Minibinder variants against the ascorbate-specific PTS system EIIA component

Target, the ascorbate-specific PTS system EIIA component from Lactobacillales: MIKELLSLDNIQLGVDVDNWKEAIEVAAQPLLEKGVITRDYVNAMVESVIKFGAYIVIGPGLALAHARPEDGANELGLSITTLKTPVNFGSVDNDPVKIIFCLAAVDSHSHLDVMQAIVRLLYKPGRIEELSKSETKEELVSKLFNEE

Starting minibinder: MSDMEKAALLLFLVHILIDTQTWKAIDEGGDPEDVKKITREAFKLFKKAVKAADNGDPNFDKILNEAMDKLEEFAGDNKLFKYYLNRVRKEVQ

Predicted complex (target, then binder):
């Protein structure tokens, strides 16, 4: 369950960054500070975008920053970061990014199950714009998990 | 299940494909350009399905099934992708 995975101190609102590398670094920070991921995991996320392109931009305005479990994920973890100024990752159809999730999972099935859950919560048009306007962490959580 | 909800499941499969192909390329020293080509082709299939869903195309189910078949071809015998593909196929029936 994504809601159980997400603590309020892993939510960061209205963050300023200059580029997509900084966006990944900031999104990773709550998980890095708690030891959920290692520095190697953060480096792996950046390197994979450099090598393979902006595949982590999974919908309009939405990035899911992740690497492989063996790249340095110690626990299942999730962070959410909203950007004050949207950032281009190089996605043809989905730039600029307004919201970045950072996902750590200890195995591939857990990783893909959480990704599926995120897509189901966010696929409807306008969801990312609505969430990006949240002024408090509680507001963002309420919007993300509202009953309808 | 609406056609747009089915298209969202197709998007999920597209991203599983991209992850599994990227992971394979990292493990085996594969050419990133081959993964990027698969990525572009997979998104073309997704866009066609979304357009069909938006237009209420009576052929949507055929378009969806053809897209899933093509993704399976790209994945080859990848067991992780096959697992999620089978789950989505059951769900959209």
């Amino acid at each position: 369950m994504i809601k159980e995975l997400l603590s309020l101190d892993n939510i960061q609102l209205g963050v300023d960054v200059d580029n997509w590398k900084e966006a990944i670094e900031v999104a990773a920070q709550p998980l890095l500070e708690k030891g959920v991921i290692t520095r190697d995991y953060v480096n792996a996320m950046v390197e994979s975008v450099i090598k393979f392109g902006a595949y982590i931009v999974i919908g309009p305005g939405l990035a899911l920053a992740h690497a492989r479990p063996e790249d340095g994920a110690n626990e299942l973890g999730l962070s959410i970061t909203t950007l004050k100024t949207p950032v281009n990752f190089g996605s043809v159809d989905n730039d600029p990014v307004k919201i970045i999730f950072c996902l750590a999972a200890v195995d591939s099935h857990s990783h893909l199950d959480v990704m599926q859950a995120i897509v189901r919560l966010l696929y409807k048009p306008g969801r990312i714009e609505e969430l990006s306007k949240s002024e408090t962490k509680e507001e963002l959580v309420s919007k993300l998990f509202n009953e309808e | 299940m609406s056609d747009m909800e089915k298209a969202a499941l197709l998007l999920f499969l597209v991203h599983i494909l991209i992850d599994t192909q990227t992971w394979k390329a990292i493990d085996e020293g594969g050419d990133p350009e081959d993964v990027k080509k698969i990525t572009r082709e997979a998104f073309k299939l997704f866009k066609k399905a979304v357009k069909a869903a938006d237009n209420g195309d009576p052929n949507f189910d055929k378009i969806l099934n053809e897209a899933m078949d093509k993704l399976e071809e790209f994945a080859g015998d990848n067991k992780l992708f096959k697992y999620y593909l089978n789950r989505v196929r059951k769900e959209v029936q």

All structures and binding effects here are computed predictions, not measurements.

1. Q: I only have budget for variants that improve binding. Does the binder mutation T22F qualify? A: It doesn't; predicted binding drops sharply, and the starting design remains the running best. Thr22, on binder helix 1, rests against target Phe52. Phenylalanine keeps that contact and reaches target Ser48, but binder Asp19 and Trp23 both lose hold of target His111. The bulky ring probably pushes this stretch of helix out of place.

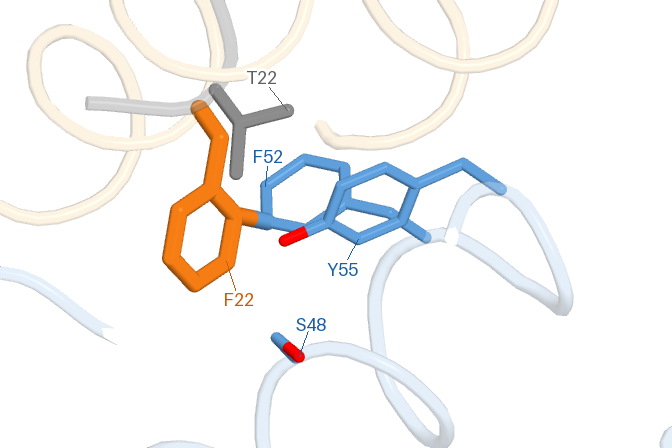
T22F with the old side chain in gray, the new one in orange, and target Ser48, Phe52 and Tyr55 in blue. In every panel, a dashed line is a polar contact in that particular model; the text goes by what most predictions agree on, which may be fewer bonds.

2. Q: What's the likely effect of I18V? A: Likely no real change in predicted binding, so Ile18 stays. Either side chain at this helix 1 position meets target Tyr55, which binder Thr22 now touches too. A slightly smaller hydrophobic group seems enough for that ring.

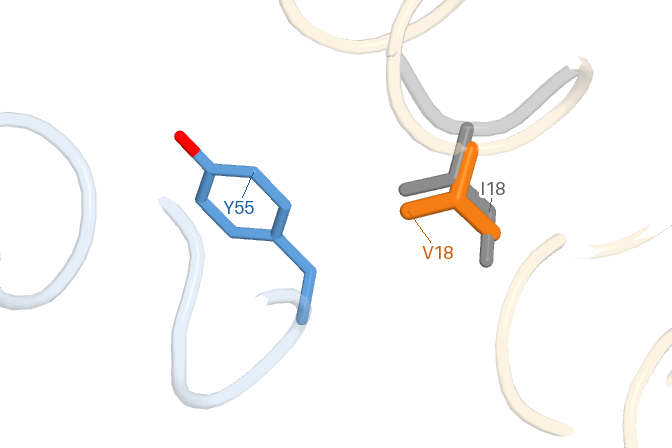
I18V beside target Tyr55.

3. Q: Suppose someone swaps in K37E. Is that an upgrade for binding? A: No, the prediction is more of a wash, and Lys37 stays. Neither residue at this helix 2 position makes lasting contact with the target, which may be why reversing the charge matters so little.

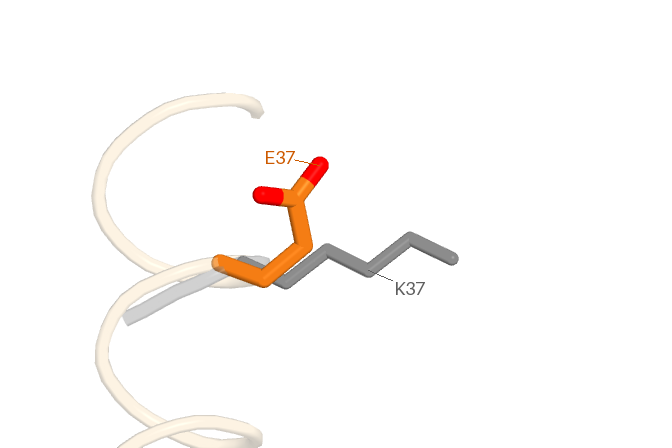
K37E, with no target residue near enough to draw.

4. Q: Does T22G weaken or strengthen binding to the target? A: It weakens predicted binding and is dropped. Binder Thr22 sits against target Phe52, whereas glycine hardly reaches the ring and also tends to destabilize helices. Together with T22F, this suggests that the position needs a side chain of modest size.

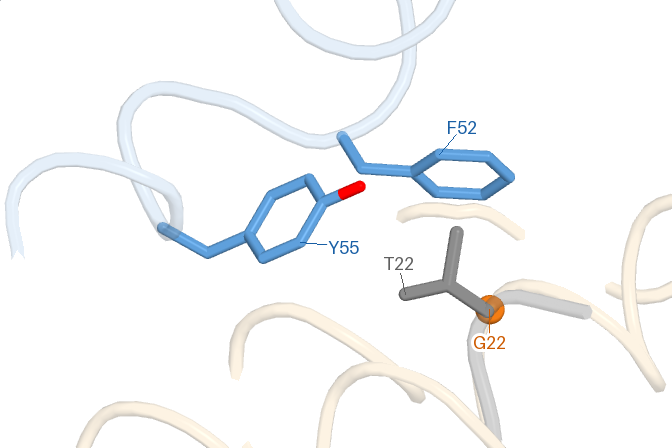
T22G with target Phe52 and Tyr55.

5. Q: D19E: keep or toss, binding-wise? A: Toss; modelled binding worsens. Asp19, on binder helix 1, hydrogen-bonds to target His66 and His111. Glutamate keeps the His66 bond and touches target Met115, but loses the bond to His111. The charge is unchanged, so the extra methylene probably leaves the carboxylate poorly placed to bridge the histidines.

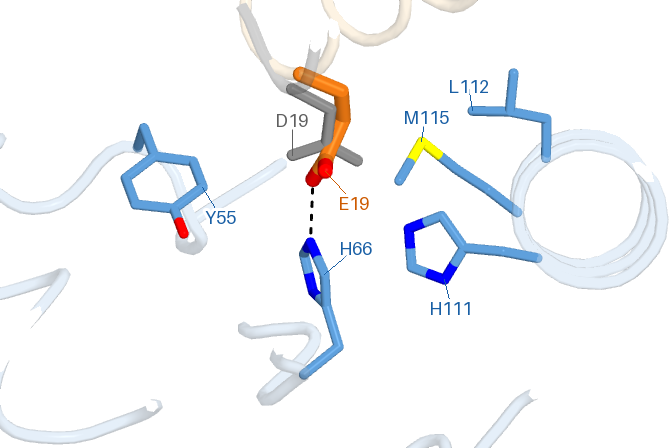
D19E among target Tyr55, His66, His111, Leu112 and Met115.

6. Q: Does A53K make this binder stickier to the target? A: Yes, it is predicted to be stickier, and this variant becomes the running best. Neither alanine nor lysine at this helix 2 position holds a steady contact with the target. Elsewhere, binder Met4 gains a contact with target Pro125, so the effect may be indirect, but the contacts give no clear explanation.

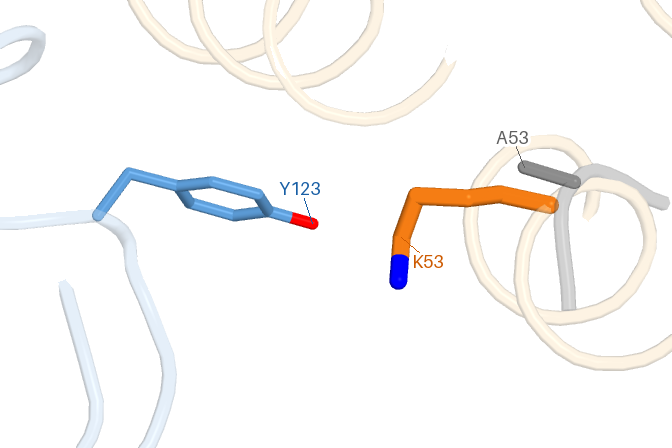
A53K with target Tyr123.

7. Q: On a budget reserved for better binders, does I26L qualify? A: It doesn't; computed binding is flat against the running best, so Ile26 stays. Both isomers lie against target Phe52 and Arg68 from helix 1. Binder Pro32 picks up target Lys51, while binder Lys47 loses its packing against target Asp93. This spot appears to accept either branching pattern.

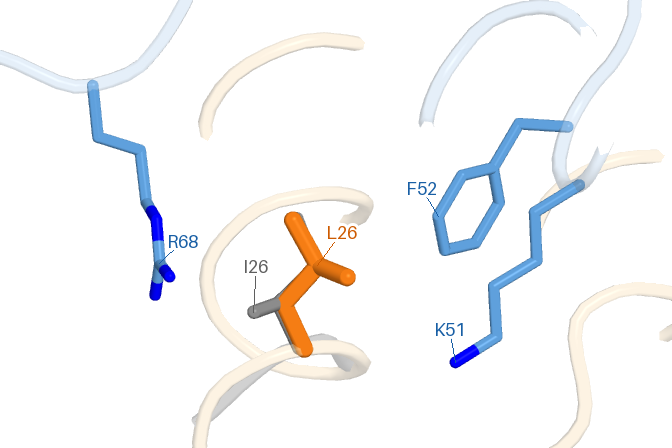
I26L near target Lys51, Phe52 and Arg68.

8. Q: What's the likely effect of E91K? A: Binding is expected to change little, and the mutation is left out. Glu91, on binder helix 4, forms a salt bridge with target Arg120, whereas lysine only grazes target Gln116. Binder Tyr84 also stops packing against target Asp113. The bridge apparently adds little, as is common for charge pairs that compete with water.

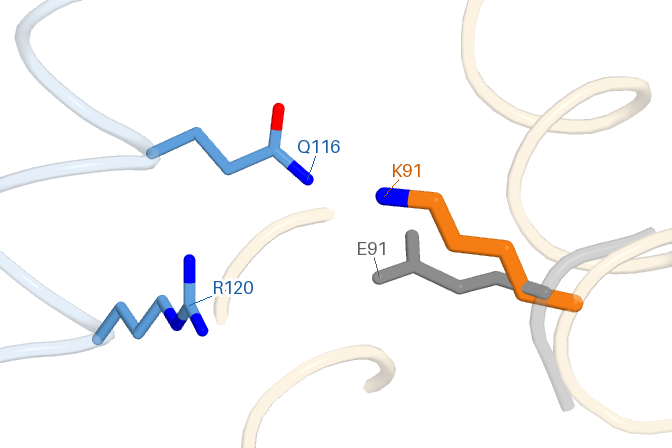
E91K with target Gln116 and Arg120.

9. Q: Suppose someone swaps in Y84W. Is that an upgrade? A: No, it is modelled as a wash, and Tyr84 stays. This helix 4 tyrosine lies against target His109, Leu112 and Asp113, hydrogen-bonding to the His109 backbone and to Asp113. Tryptophan touches target Leu112, Asp113 and Gln116 without those bonds. Binder Tyr83 also loses His109, and binder Arg87 its salt bridge to Asp113. The larger ring may make up for the lost polar contacts.

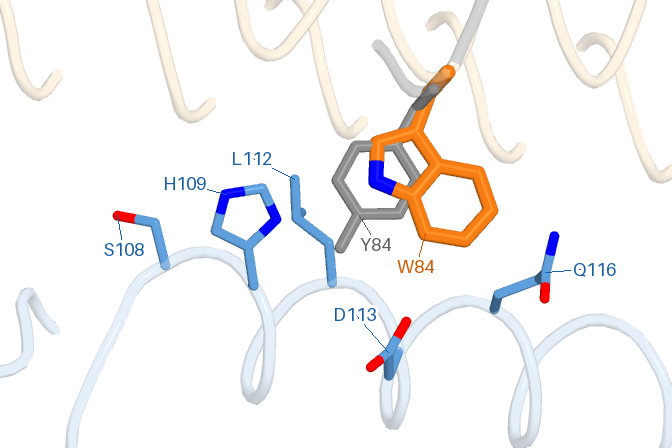
Y84W among target Ser108, His109, Leu112, Asp113 and Gln116.

10. Q: Does D27E weaken or strengthen binding? A: Neither; predicted binding is steady, and Asp27 stays. This helix 1 aspartate forms a salt bridge with target Arg68 but also sits near the negative charge of target Glu70. Glutamate only brushes Arg68 and is no longer close to Glu70, so the lost attraction and the eased repulsion may cancel.

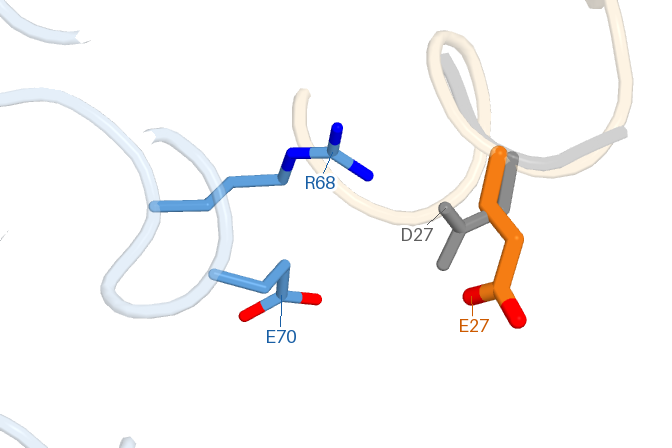
D27E with target Arg68 and Glu70.

11. Q: Y83F: keep or toss, binding-wise? A: Either; computed binding is about the same, and the running best retains Tyr83. Both rings rest on target His109 from helix 4, although neighboring binder Tyr84 loses its packing against target Asp113 in the variant. The hydroxyl at position 83 seems dispensable.

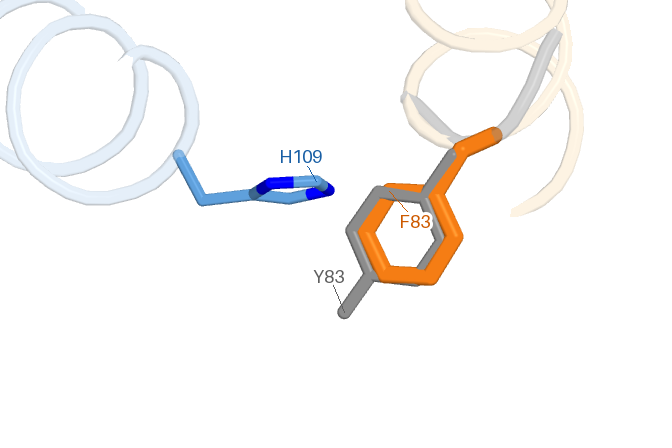
Y83F beside target His109.

12. Q: Does M4L make this binder stickier? A: No, it is predicted to be about equally sticky, so Met4 stays. Near the start of binder helix 1, methionine stretches along target Tyr123, Lys124 and Pro125. The shorter, branched leucine reaches only Tyr123, which suggests that the Lys124 and Pro125 contacts count for little.

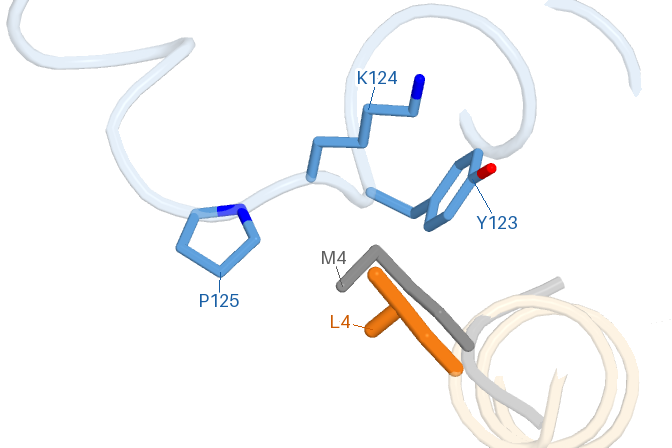
M4L with target Tyr123, Lys124 and Pro125.

13. Q: If I can pay only for gains in binding, does V35L qualify? A: It doesn't; predicted binding goes down, and Val35 stays. Both residues contact target Phe52 from helix 2, and the variant even adds contacts from binder Thr22 to target Tyr55 and from binder Pro32 to target Lys51. These don't explain the loss, though the larger leucine may crowd the space around Phe52.

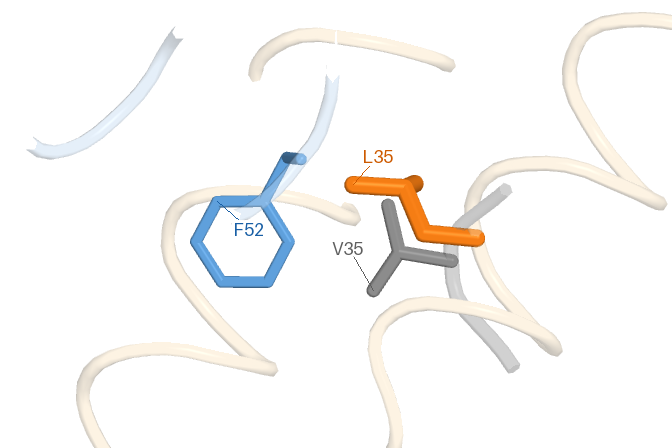
V35L beside target Phe52.

14. Q: What's the likely effect of H15L? A: Likely a gain in predicted binding, so it joins A53K in the running best. Before the mutation, His15 on binder helix 1 lies against target Ile58 and Met115, and leucine keeps both partners. Binder Phe12 also gains a contact with target Leu112. Leucine probably suits this hydrophobic patch better than a polar imidazole, which is costly to remove from water.

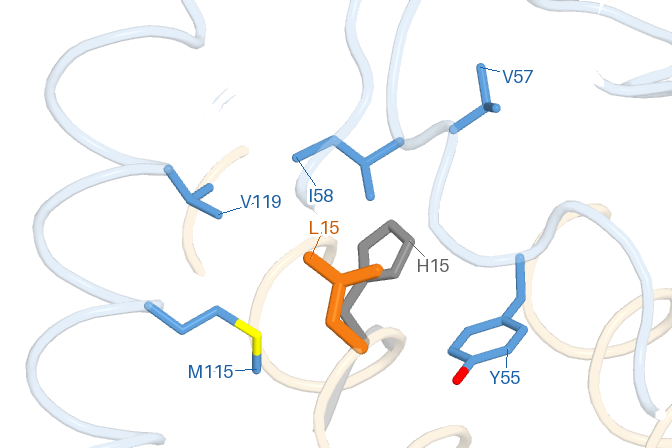
H15L among target Tyr55, Val57, Ile58, Met115 and Val119.

15. Q: Suppose someone swaps in Y84W now that the binder carries Leu15. Is that an upgrade? A: No, the prediction is again a wash, and Tyr84 stays. Tryptophan gives up the hydrogen bonds to target His109 and Asp113 and touches only target Leu112 and Gln116. Binder Leu80 and Tyr83 lose His109, and binder Arg87 loses its bridge to Asp113. Once more, packing by a bigger ring may compensate.

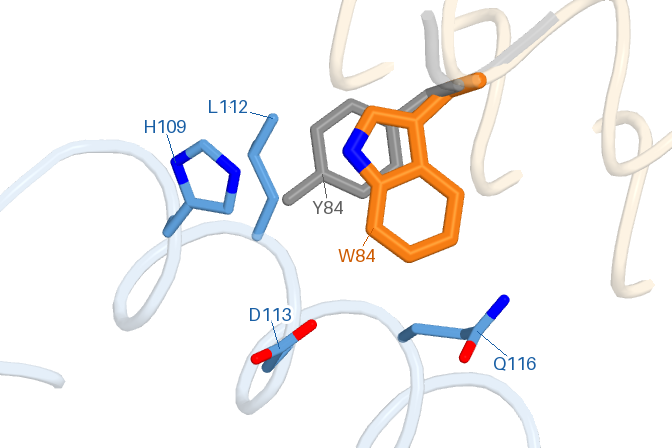
Y84W with target His109, Leu112, Asp113 and Gln116.

16. Q: Does L11P weaken or strengthen binding? A: It greatly weakens modelled binding and is discarded. Proline touches target Val119 as leucine does, but binder Ala7 loses target Tyr123, and binder Tyr84 its packing against target Asp113. Proline cannot donate a backbone hydrogen bond, so it probably distorts helix 1, which supplies much of the interface.

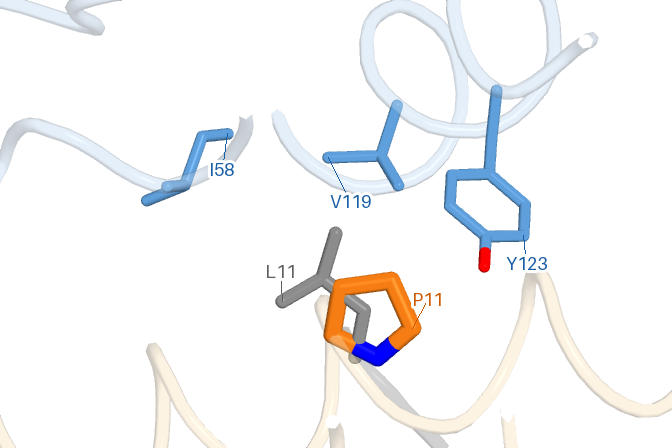
L11P near target Ile58, Val119 and Tyr123.

17. Q: I16A: keep or toss, binding-wise? A: Keep; predicted binding improves, and the mutation enters the running best. Ile16, on binder helix 1, presses against target Leu112, whereas alanine only skims target Leu112 and Met115. Meanwhile binder Leu9 gains a contact with target Arg120, and binder Leu11 with target Tyr123. Removing bulk plausibly lets the helix settle more closely against the target.

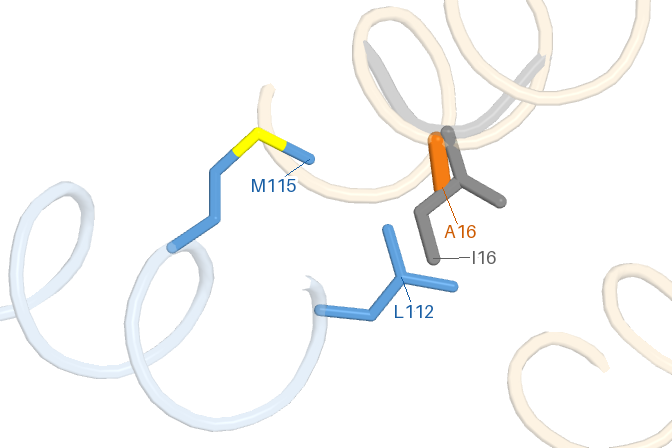
I16A with target Leu112 and Met115.

The best design overall carries H15L, I16A and A53K, and is predicted to bind far better than the start, with a confidently modelled interface.

Its sequence: MSDMEKAALLLFLVLALIDTQTWKAIDEGGDPEDVKKITREAFKLFKKAVKAKDNGDPNFDKILNEAMDKLEEFAGDNKLFKYYLNRVRKEVQ

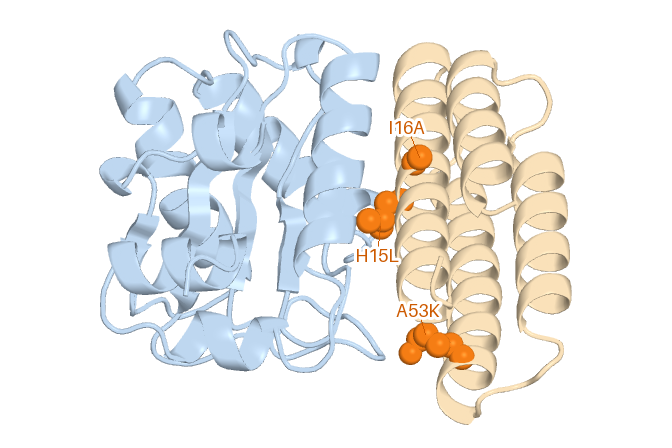
The final complex, with the target in pale blue, the binder in pale orange and the side chains changed by H15L, I16A and A53K as orange spheres.

Q: What does this target want from a binder? A: The predictions favor an unbroken helix 1 with a closely fitted hydrophobic face. Binder Leu11, Phe12 and Leu15 together cover target Ile58, Leu112, Met115, Val119 and Tyr123, with leucine preferred to histidine at position 15 and a small alanine to isoleucine at 16. Binder position 19 does better with the short aspartate, which bridges target His66 and His111. Around target Phe52, the modest side chains of binder Thr22 and Val35 are favored, while position 26 takes isoleucine or leucine. Lysine is favored at binder position 53, for reasons that remain unclear.

Helix 4 looks more forgiving: binder positions 83 and 84 accept the aromatic swaps tried, and the salt bridge from Glu91 can go at little predicted cost, as can the one from Asp27 on helix 1. In the binder, the predictions argue against proline at 11, the longer acid at 19, either glycine or a bulky ring at 22, and leucine at 35.